Mutational analysis of a minibinder against an Okeania phosphoesterase domain

The target was a calcineurin-like phosphoesterase domain-containing protein from an unclassified Okeania.

Target sequence: MRIVMGHLPFYAVAPTKNKMGDVLAKADELITMLEKYNVHLYISGHHHAYFPGYKGNLKLLYSGALGSGPRTLIGSDLSPRNTLTVVDINLEENQSFYTTYDMNTLAVVDPQELPEKITGINGSVLREKEASLKSKIKS

Starting minibinder: SDRLRLVVLADDDGDDVLVIPIPRGDENFKLKLPNGNVVEEFDDSSIPVDADGVKIISVDDDFDDDDDDISELFDLLSLFGDQFVILDF

Predicted structure:
């Protein structure tokens, strides 16, 4: 299983980061390349907002800020929160699952409360609906 | 082991993404640096994204396998000019 990490995301998810310089240039070209080389997951930061996204067959995990500067999601009324994400990987089934904790409440974030689609300057990202259903495999 | 656990967080001080793998204590990590050098005694601590180009971290994989397209992915990501880490499990 291949996972790629980068600083910048492909698509904006935070209102204050919805501009060029805060997203990857040539996002569609780079996504097509990652899919060609069997990348299953791209992990990014910088937007300080947890979002379990996807585009085509590529999973797009937006890492939230652990301890500082959390941001809201575009099109959401949810208060900003610091988060930590645990990713459980099954190599035989070629599957990954997220469990994300709110760092203030220590409660598990329900992905169903997040927007189904976020649209920014560079395009749109869809919420992965199955992430919450598969979290039952975690310890 | 066919099951792995990663802890994923963003560090605000550097805008870096940190991934902390939680291997079961008999797993070996290999780190391939942008210069092509392989570090076989890599600590399983945090894996930051930095400004020094593209890195490859592999578990139980051979980087010398010519049938693996990971080296081609590494070269192509390096052309995008930024901070990427490839994890290969």
């Amino acid at each position: 299983m291949r996972i790629v990490m980068g600083h910048l995301p492909f698509y904006a998810v935070a209102p204050t980061k919805n501009k060029m310089g805060d997203v990857l240039a040539k996002a569609d070209e780079l996504i097509t390349m990652l899919e060609k080389y069997n990348v299953h997951l791209y992990i990014s930061g910088h937007h300080h907002a947890y979002f379990p996204g996807y585009k085509g067959n590529l999973k797009l995990l937006y890492s939230g800020a652990l301890g500082s500067g959390p941001r809201t999601l575009i099109g959401s009324d949810l208060s900003p929160r610091n988060t930590l994400t645990v990713v459980d990987i099954n190599l035989e089934e070629n599957q990954s699952f997220y469990t994300t904790y709110d760092m203030n409440t220590l409660a598990v974030v329900d992905p169903q409360e997040l927007p189904e689609k976020i649209t920014g300057i560079n395009g749109s990202v869809l919420r992965e609906k199955e992430a919450s259903l598969k979290s039952k495999i975690k310890s | 082991s066919d099951r792995l656990r990663l802890v994923v967080l963003a560090d605000d001080d550097g805008d870096d993404v940190l991934v902390i793998p939680i291997p079961r204590g008999d797993e070996n990590f290999k780190l391939k640096l942008p210069n092509g050098n392989v570090v076989e005694e890599f600590d399983d601590s945090s894996i930051p994204v930095d400004a020094d180009g593209v890195k490859i971290i592999s578990v139980d994989d051979d980087f010398d396998d010519d049938d693996d397209d990971i080296s081609e992915l590494f070269d192509l990501l390096s052309l995008f000019g930024d901070q990427f880490v490839i994890l290969d499990f």

All structures and binding changes were computed predictions for each variant, and none was measured.

1. Mutating A to S at position 10 and L to Y at position 73 gave a predicted loss against the starting design. In its loop, binder S10 kept the backbone hydrogen bond to target S63. Helical Y73, however, lost the leucine's contact with target Y37, and binder E69's predecessor, D69, and E72 also disengaged from that tyrosine. The larger ring may have fitted poorly between the helices, although neither mutation was tested alone.

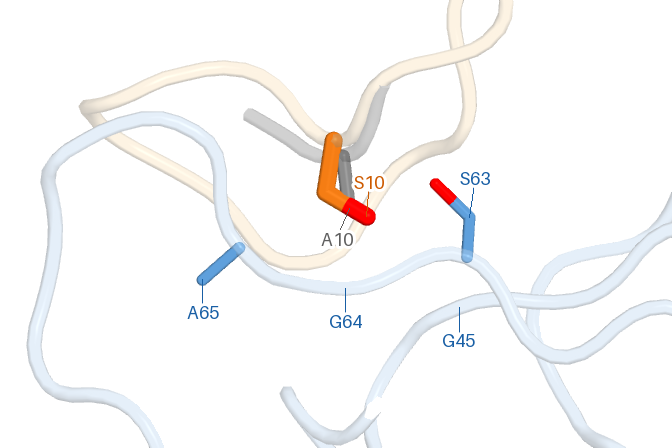
A to S at position 10 near target G45, S63, G64 and A65, with the old side chain gray, the new one orange and the target blue. Only one of the repeated predictions is pictured each time, with dashes for its possible hydrogen bonds; the text counts only contacts that most of the models share.

2. P to V at position 21, D to E at 69 and F to L at 89 together reduced predicted binding. Binder position 21 stayed off the interface, while E69 preserved the salt bridge to target R2 and lay against its side chain. At the binder's C-terminus, L89 retained backbone pairing with target M1 but no longer reached I3. These modest, mixed changes did not clearly explain the loss.

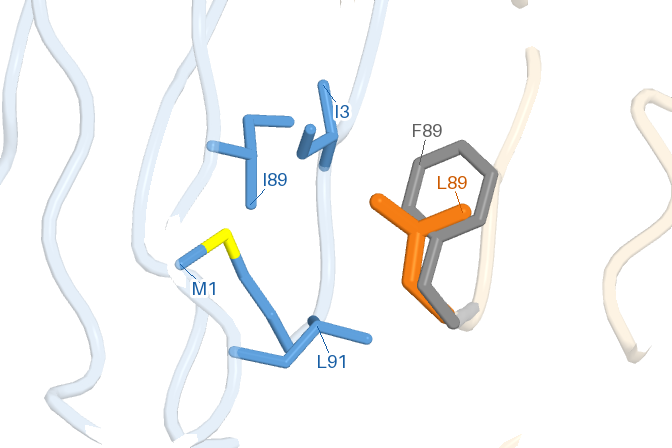
F to L at position 89, with target M1, I3, I89 and L91.

3. With E to D at position 72, L to K at 73 and F to L at 84, the variant ranked far worse. Its placement on the target was too uncertain for new contacts to be read. Originally, binder E72 and L73 had held target Y37, and F84 had nestled among target V4, L24, L30 and Y42. Shortening two side chains and charging a hydrophobic one plausibly weakened both sites at once.

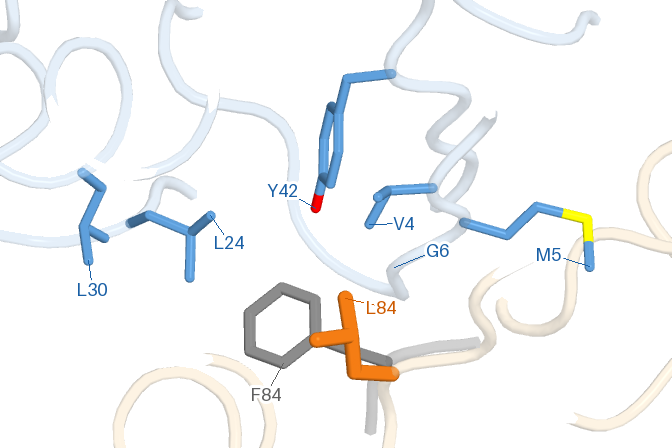
F to L at position 84, with target V4, L24, L30 and Y42.

4. D to T at position 2 with F to L at 84 was predicted to impair binding. Binder T2 kept the backbone bond to target L91 and removed a negative charge near E92, which should have been harmless. Binder L84, in the last strand, still touched target V4 and Y42 but lost L24 and L30. Incomplete filling of this hydrophobic site was the likelier cause.

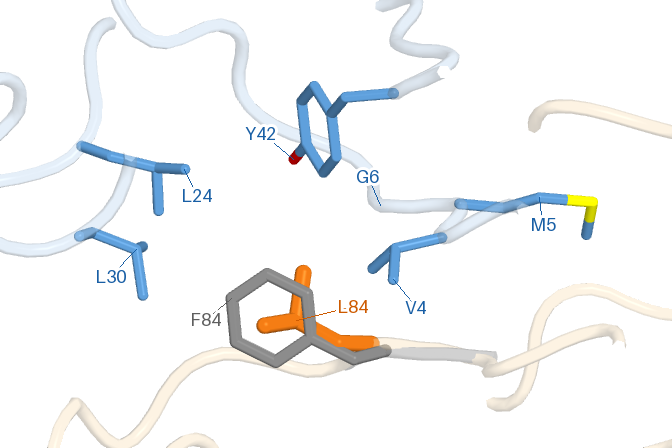
F to L at position 84, among target V4, M5, G6, L24, L30 and Y42.

5. After D to N at position 2 and F to E at 80, predicted binding was essentially unchanged. Binder N2 replaced the like-charge pairing with target E92 by a hydrogen bond. Helical E80 touched only target L30, whereas the phenylalanine had also covered K26, E29 and M33. Either the effects offset each other or both were small, and the starting sequence remained the working design.

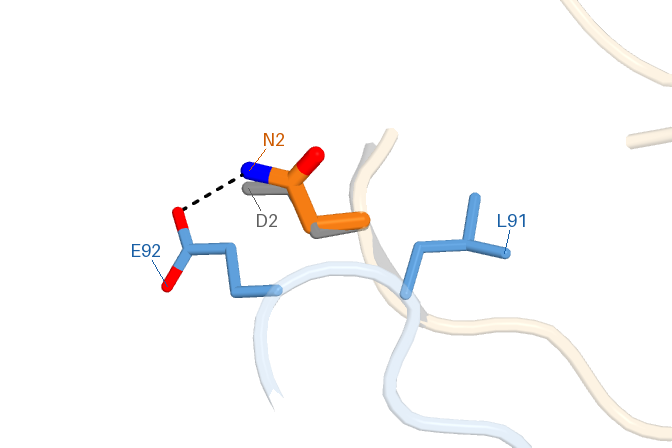
D to N at position 2, beside target L91 and E92.

6. The variant carrying D to L at position 2, V to H at 8 and F to V at 89 ranked worse. In the first strand, binder V8 had paired with target T85 and rested against I43 and L61. H8 instead engaged the target loop from S63 to L66, while binder L2 bonded to target I89 rather than L91, suggesting that the strand had slipped. Binder V89 kept only its backbone bond to target M1.

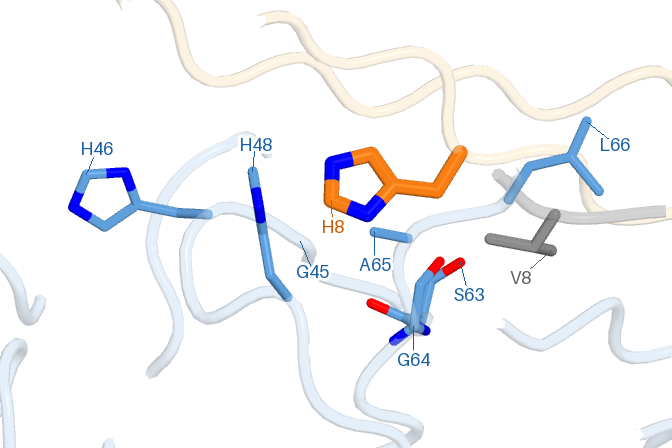
V to H at position 8, with the old binder overlaid on the new pose, near target G45, H46, H48 and S63 to L66.

7. A to V at position 10, S to E at 45 and D to E at 69 improved predicted binding. Where alanine had bonded only to target S63, binder V10 lay against S63 and G64 and paired with the backbones of G64 and L66. Nearby binder D12 gained a bond to target G67. E45 stayed off the interface, and E69 again leaned on target R2. Closer engagement of the target loop was a plausible, though unisolated, cause. All three mutations entered the working design.

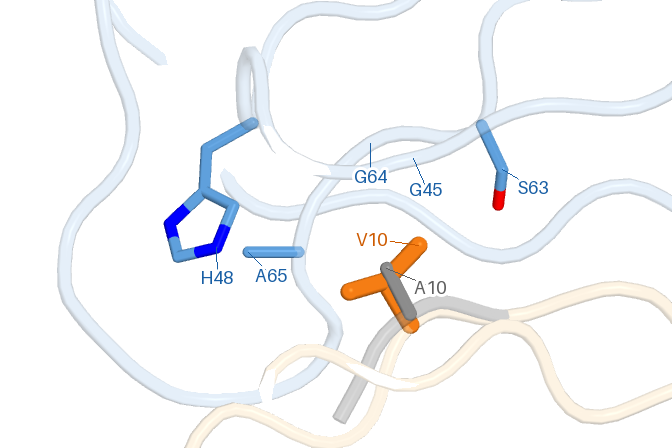
A to V at position 10, with target G45, H48, S63, G64 and A65.

8. A large predicted loss followed R to K at position 5, F to L at 80 and L to Q at 87. Binder K5 preserved the salt bridge to target D88, but L80 lost target K26 and M33. In the last strand, Q87 kept its backbone bond to target I3 while giving up side-chain contact with I3 and M5. A polar amide probably suited that nonpolar surface poorly, although the other mutations may have contributed.

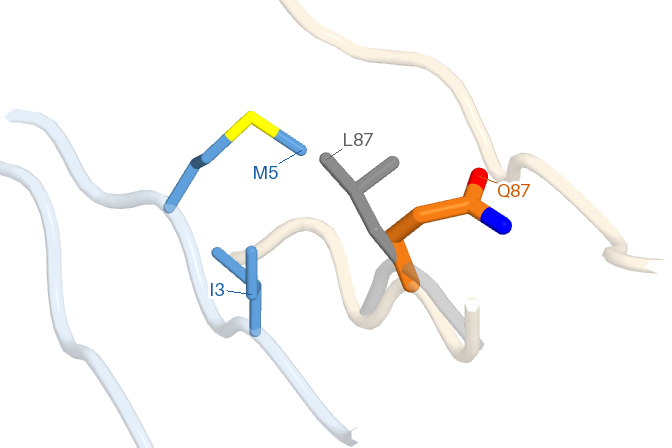
L to Q at position 87, beside target I3 and M5.

9. L to V at position 4 left predicted binding about the same. Binder V4 maintained backbone pairing with target I89 and contact with L91, and also touched the I89 side chain. This strand position apparently accepted either aliphatic residue, and the working design kept leucine.

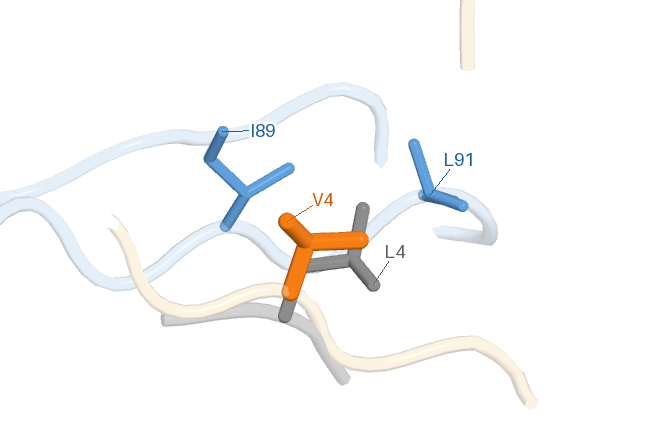
L to V at position 4, beside target I89 and L91.

10. S to D at position 1, L to Q at 4 and E to L at 69 were predicted to impair binding severely. Binder position 1 remained free of the target. Q4 still paired with target I89 but lost the hydrophobic contact with L91. L69 touched target Y37 but could not form the salt bridge to R2. Either chemical mismatch, or both, could have accounted for the loss.

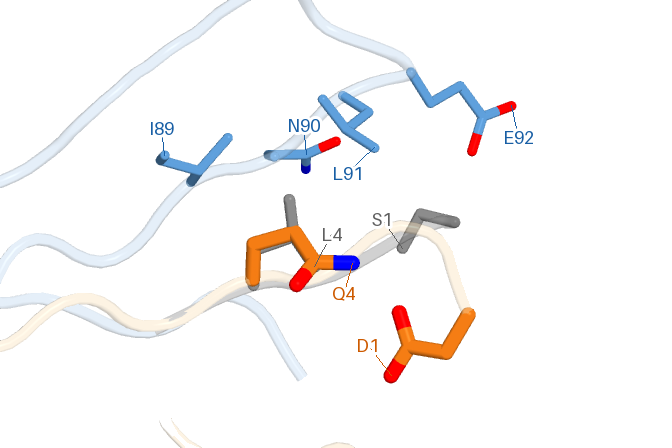
L to Q at position 4 and S to D at position 1, with target I89, N90, L91 and E92.

11. Combining R to I at position 3 with V to H at 17 greatly reduced predicted binding. Binder I3 touched target D88, where arginine had only grazed I89 and N90. In the loop after the first strand, H17 traded contact with target M5 for hydrogen bonds to the G6 and G45 backbones. Binder V10 and D12 lost their bonds to target G64 and G67, so accommodating the imidazole may have displaced the loop.

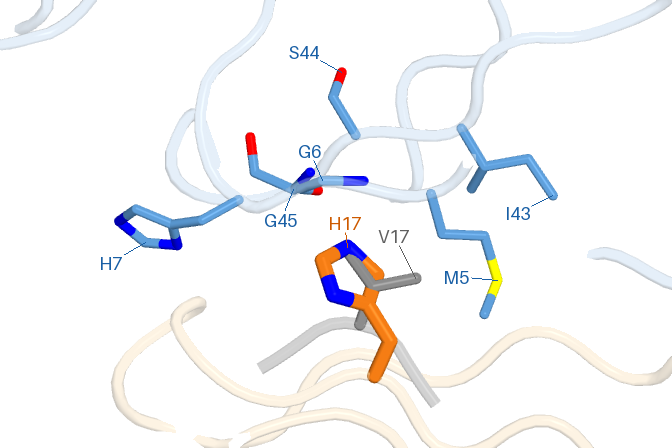
V to H at position 17, with target M5, G6, H7, I43, S44 and G45.

12. L to I at position 9, F to L at 80 and V to E at 85 produced a predicted loss. Binder I9 kept target L66 and added L84, whereas L80 again touched only target L30. Binder E85 preserved the valine's contacts with target M5, but placed a charge against a hydrophobic side chain. That mismatch, or the lost bond between binder V10 and target G64, may have been costly.

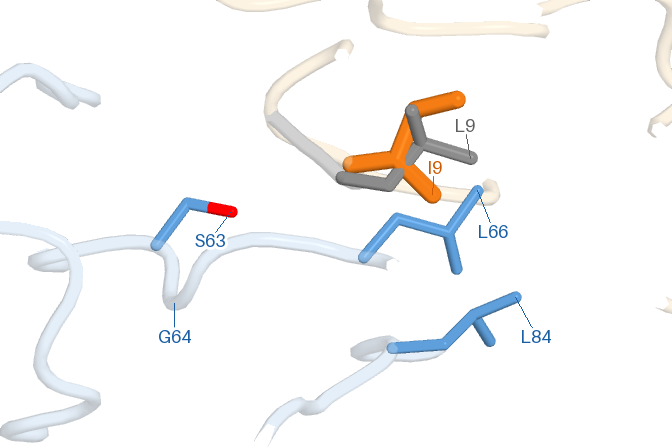
L to I at position 9, with target S63, G64, L66 and L84.

13. D to H at position 15 and D to W at 67 ranked level with the working design. Binder H15 lost the aspartate's hydrogen bonds to target H7, H46 and H48, and helical position 67 had no lasting target contact with either residue. The bonds to these loop histidines therefore seemed dispensable in this design.

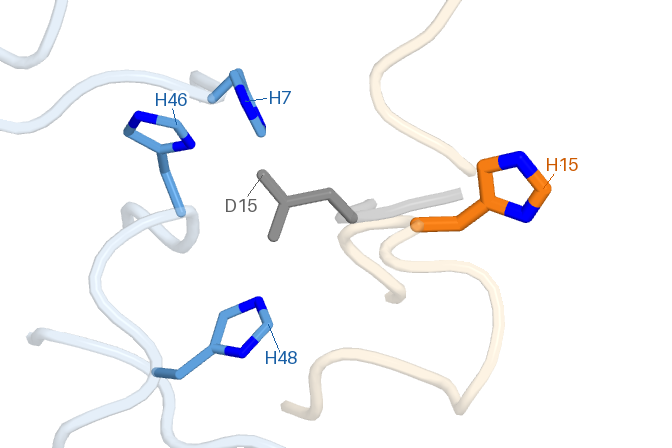
D to H at position 15, near target H7, H46 and H48.

14. Predicted binding was sharply reduced by V to A at position 8, D to V at 12 and L to Q at 87. Binder A8 kept its pairing with target T85 but fell short of I43 and L61. V12 retained only a backbone bond to target S68, losing the aspartate's hold on G67, and Q87 again lost side-chain contact with target I3 and M5. Backbone pairing without side-chain support appeared insufficient.

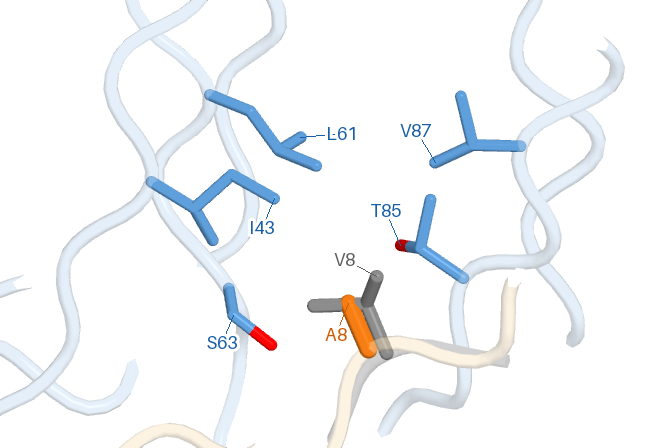
V to A at position 8, with target I43, L61, S63, T85 and V87.

15. The variant with R to V at position 5 ranked worse. In the first strand, binder R5 had lain across target V86 and formed a salt bridge with D88, whereas valine only brushed that surface. Because the mutation stood alone, the loss could be assigned to this position, probably reflecting the arginine's charge and reach.

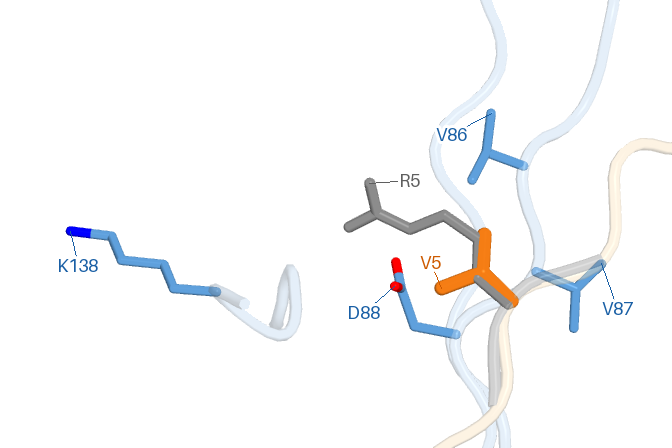
R to V at position 5, with target V86, V87, D88 and K138.

16. V to I at position 8, L to V at 77 and F to Y at 89 led to a predicted loss. Binder I8 kept the valine's partners and added target V87, helical V77 still touched target M33, and Y89 retained target M1 and I3 while adding L91. The contacts did not explain the outcome.

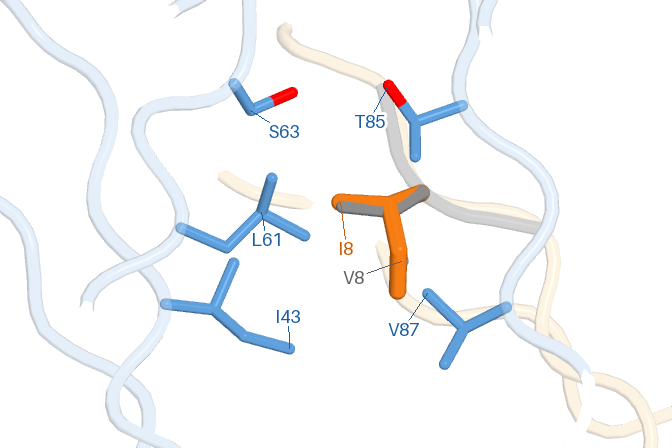
V to I at position 8, with target I43, L61, S63, T85 and V87.

17. With L to V at position 4 and V to L at 17, predicted binding was effectively unchanged. Binder V4 behaved as in variant 9, and L17 exchanged target M5 for I43 while keeping S44. One hydrophobic contact seemed to substitute for another, and neither mutation was retained.

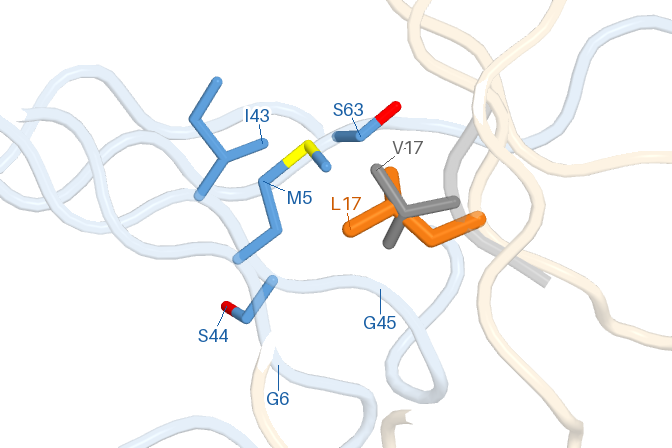
V to L at position 17, with target M5, G6, I43, S44, G45 and S63.

18. V to P at position 17 with F to L at 89 gave a predicted gain. Binder P17 left target M5 and settled against G6, I43 and S44, while adjacent D15 and D16 gained hydrogen bonds to target H46 and H7, respectively. Binder L89 kept its pairing with target M1 but lost I3. Proline may have stiffened the loop in a favorable shape, although its effect was not isolated. Both mutations joined the working design.

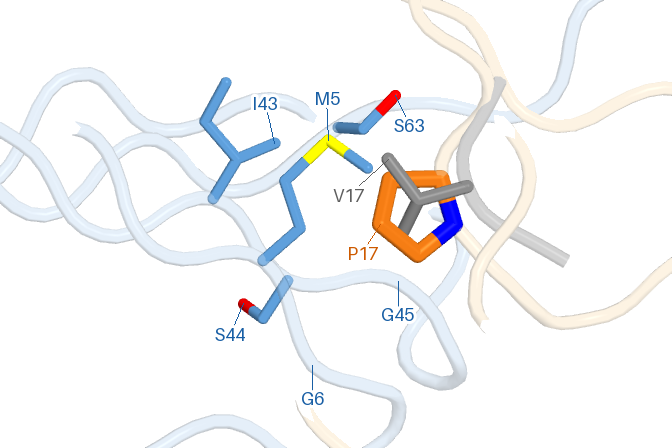
V to P at position 17, with target M5, G6, I43, S44, G45 and S63.

19. L to K at position 33 was predicted to improve binding. Neither residue at this binder loop position made a persistent target contact. Elsewhere, binder P17 gained contact with target M5, and binder F84 with target G6. Any benefit was presumably indirect, since local contacts could not explain it. The mutation was carried forward.

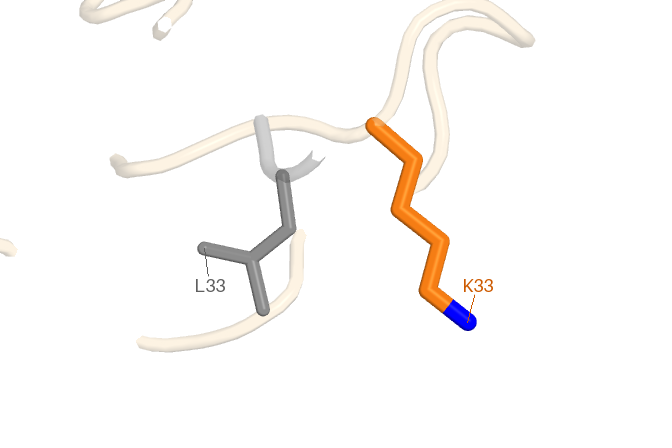
L to K at position 33, with the old binder overlaid on the new pose and no target residue close enough to draw.

Variant 19 was the best overall, ranking far better than the starting design, with a confidently predicted interface. It carried A to V at position 10, V to P at 17, L to K at 33, S to E at 45, D to E at 69 and F to L at 89.

Final minibinder: SDRLRLVVLVDDDGDDPLVIPIPRGDENFKLKKPNGNVVEEFDDESIPVDADGVKIISVDDDFDDDDDEISELFDLLSLFGDQFVILDL

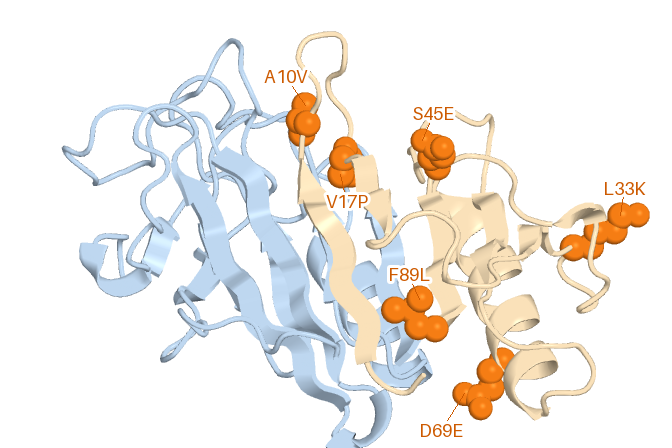
The final complex, with the target pale blue, the binder pale orange and side chains differing from the start as orange spheres.

The predictions favored a binder that paired with two target strands: binder positions 2 to 8 along target T85 to L91, and positions 85 to 89 along target M1 to M5. Most mutations were tested in groups, so the preferences at individual positions were largely inferred. Along these strands, they pointed to leucine or valine at binder position 4, valine at 8, and nonpolar side chains at 85 and 87. Arginine at 5, opposite target D88, had direct support over valine.

In the binder loop, the favored designs had valine at 10 and aspartate at 12 against target S63 to S68, and proline at 17 against I43 and S44. The binder helix presented an acid at 69 to target R2, with E72 and L73 against target Y37, while binder F84 lay beside target L24 and Y42. Lysine was preferred to leucine at 33, away from the interface, and the side chains at 15 and 80 appeared less critical.

The predictions argued against polar substitutions at binder positions 4, 85 and 87, histidine at 8 or 17, smaller residues at 8 or 84, tyrosine or lysine at 73, and removal of the salt bridges to target R2 and D88.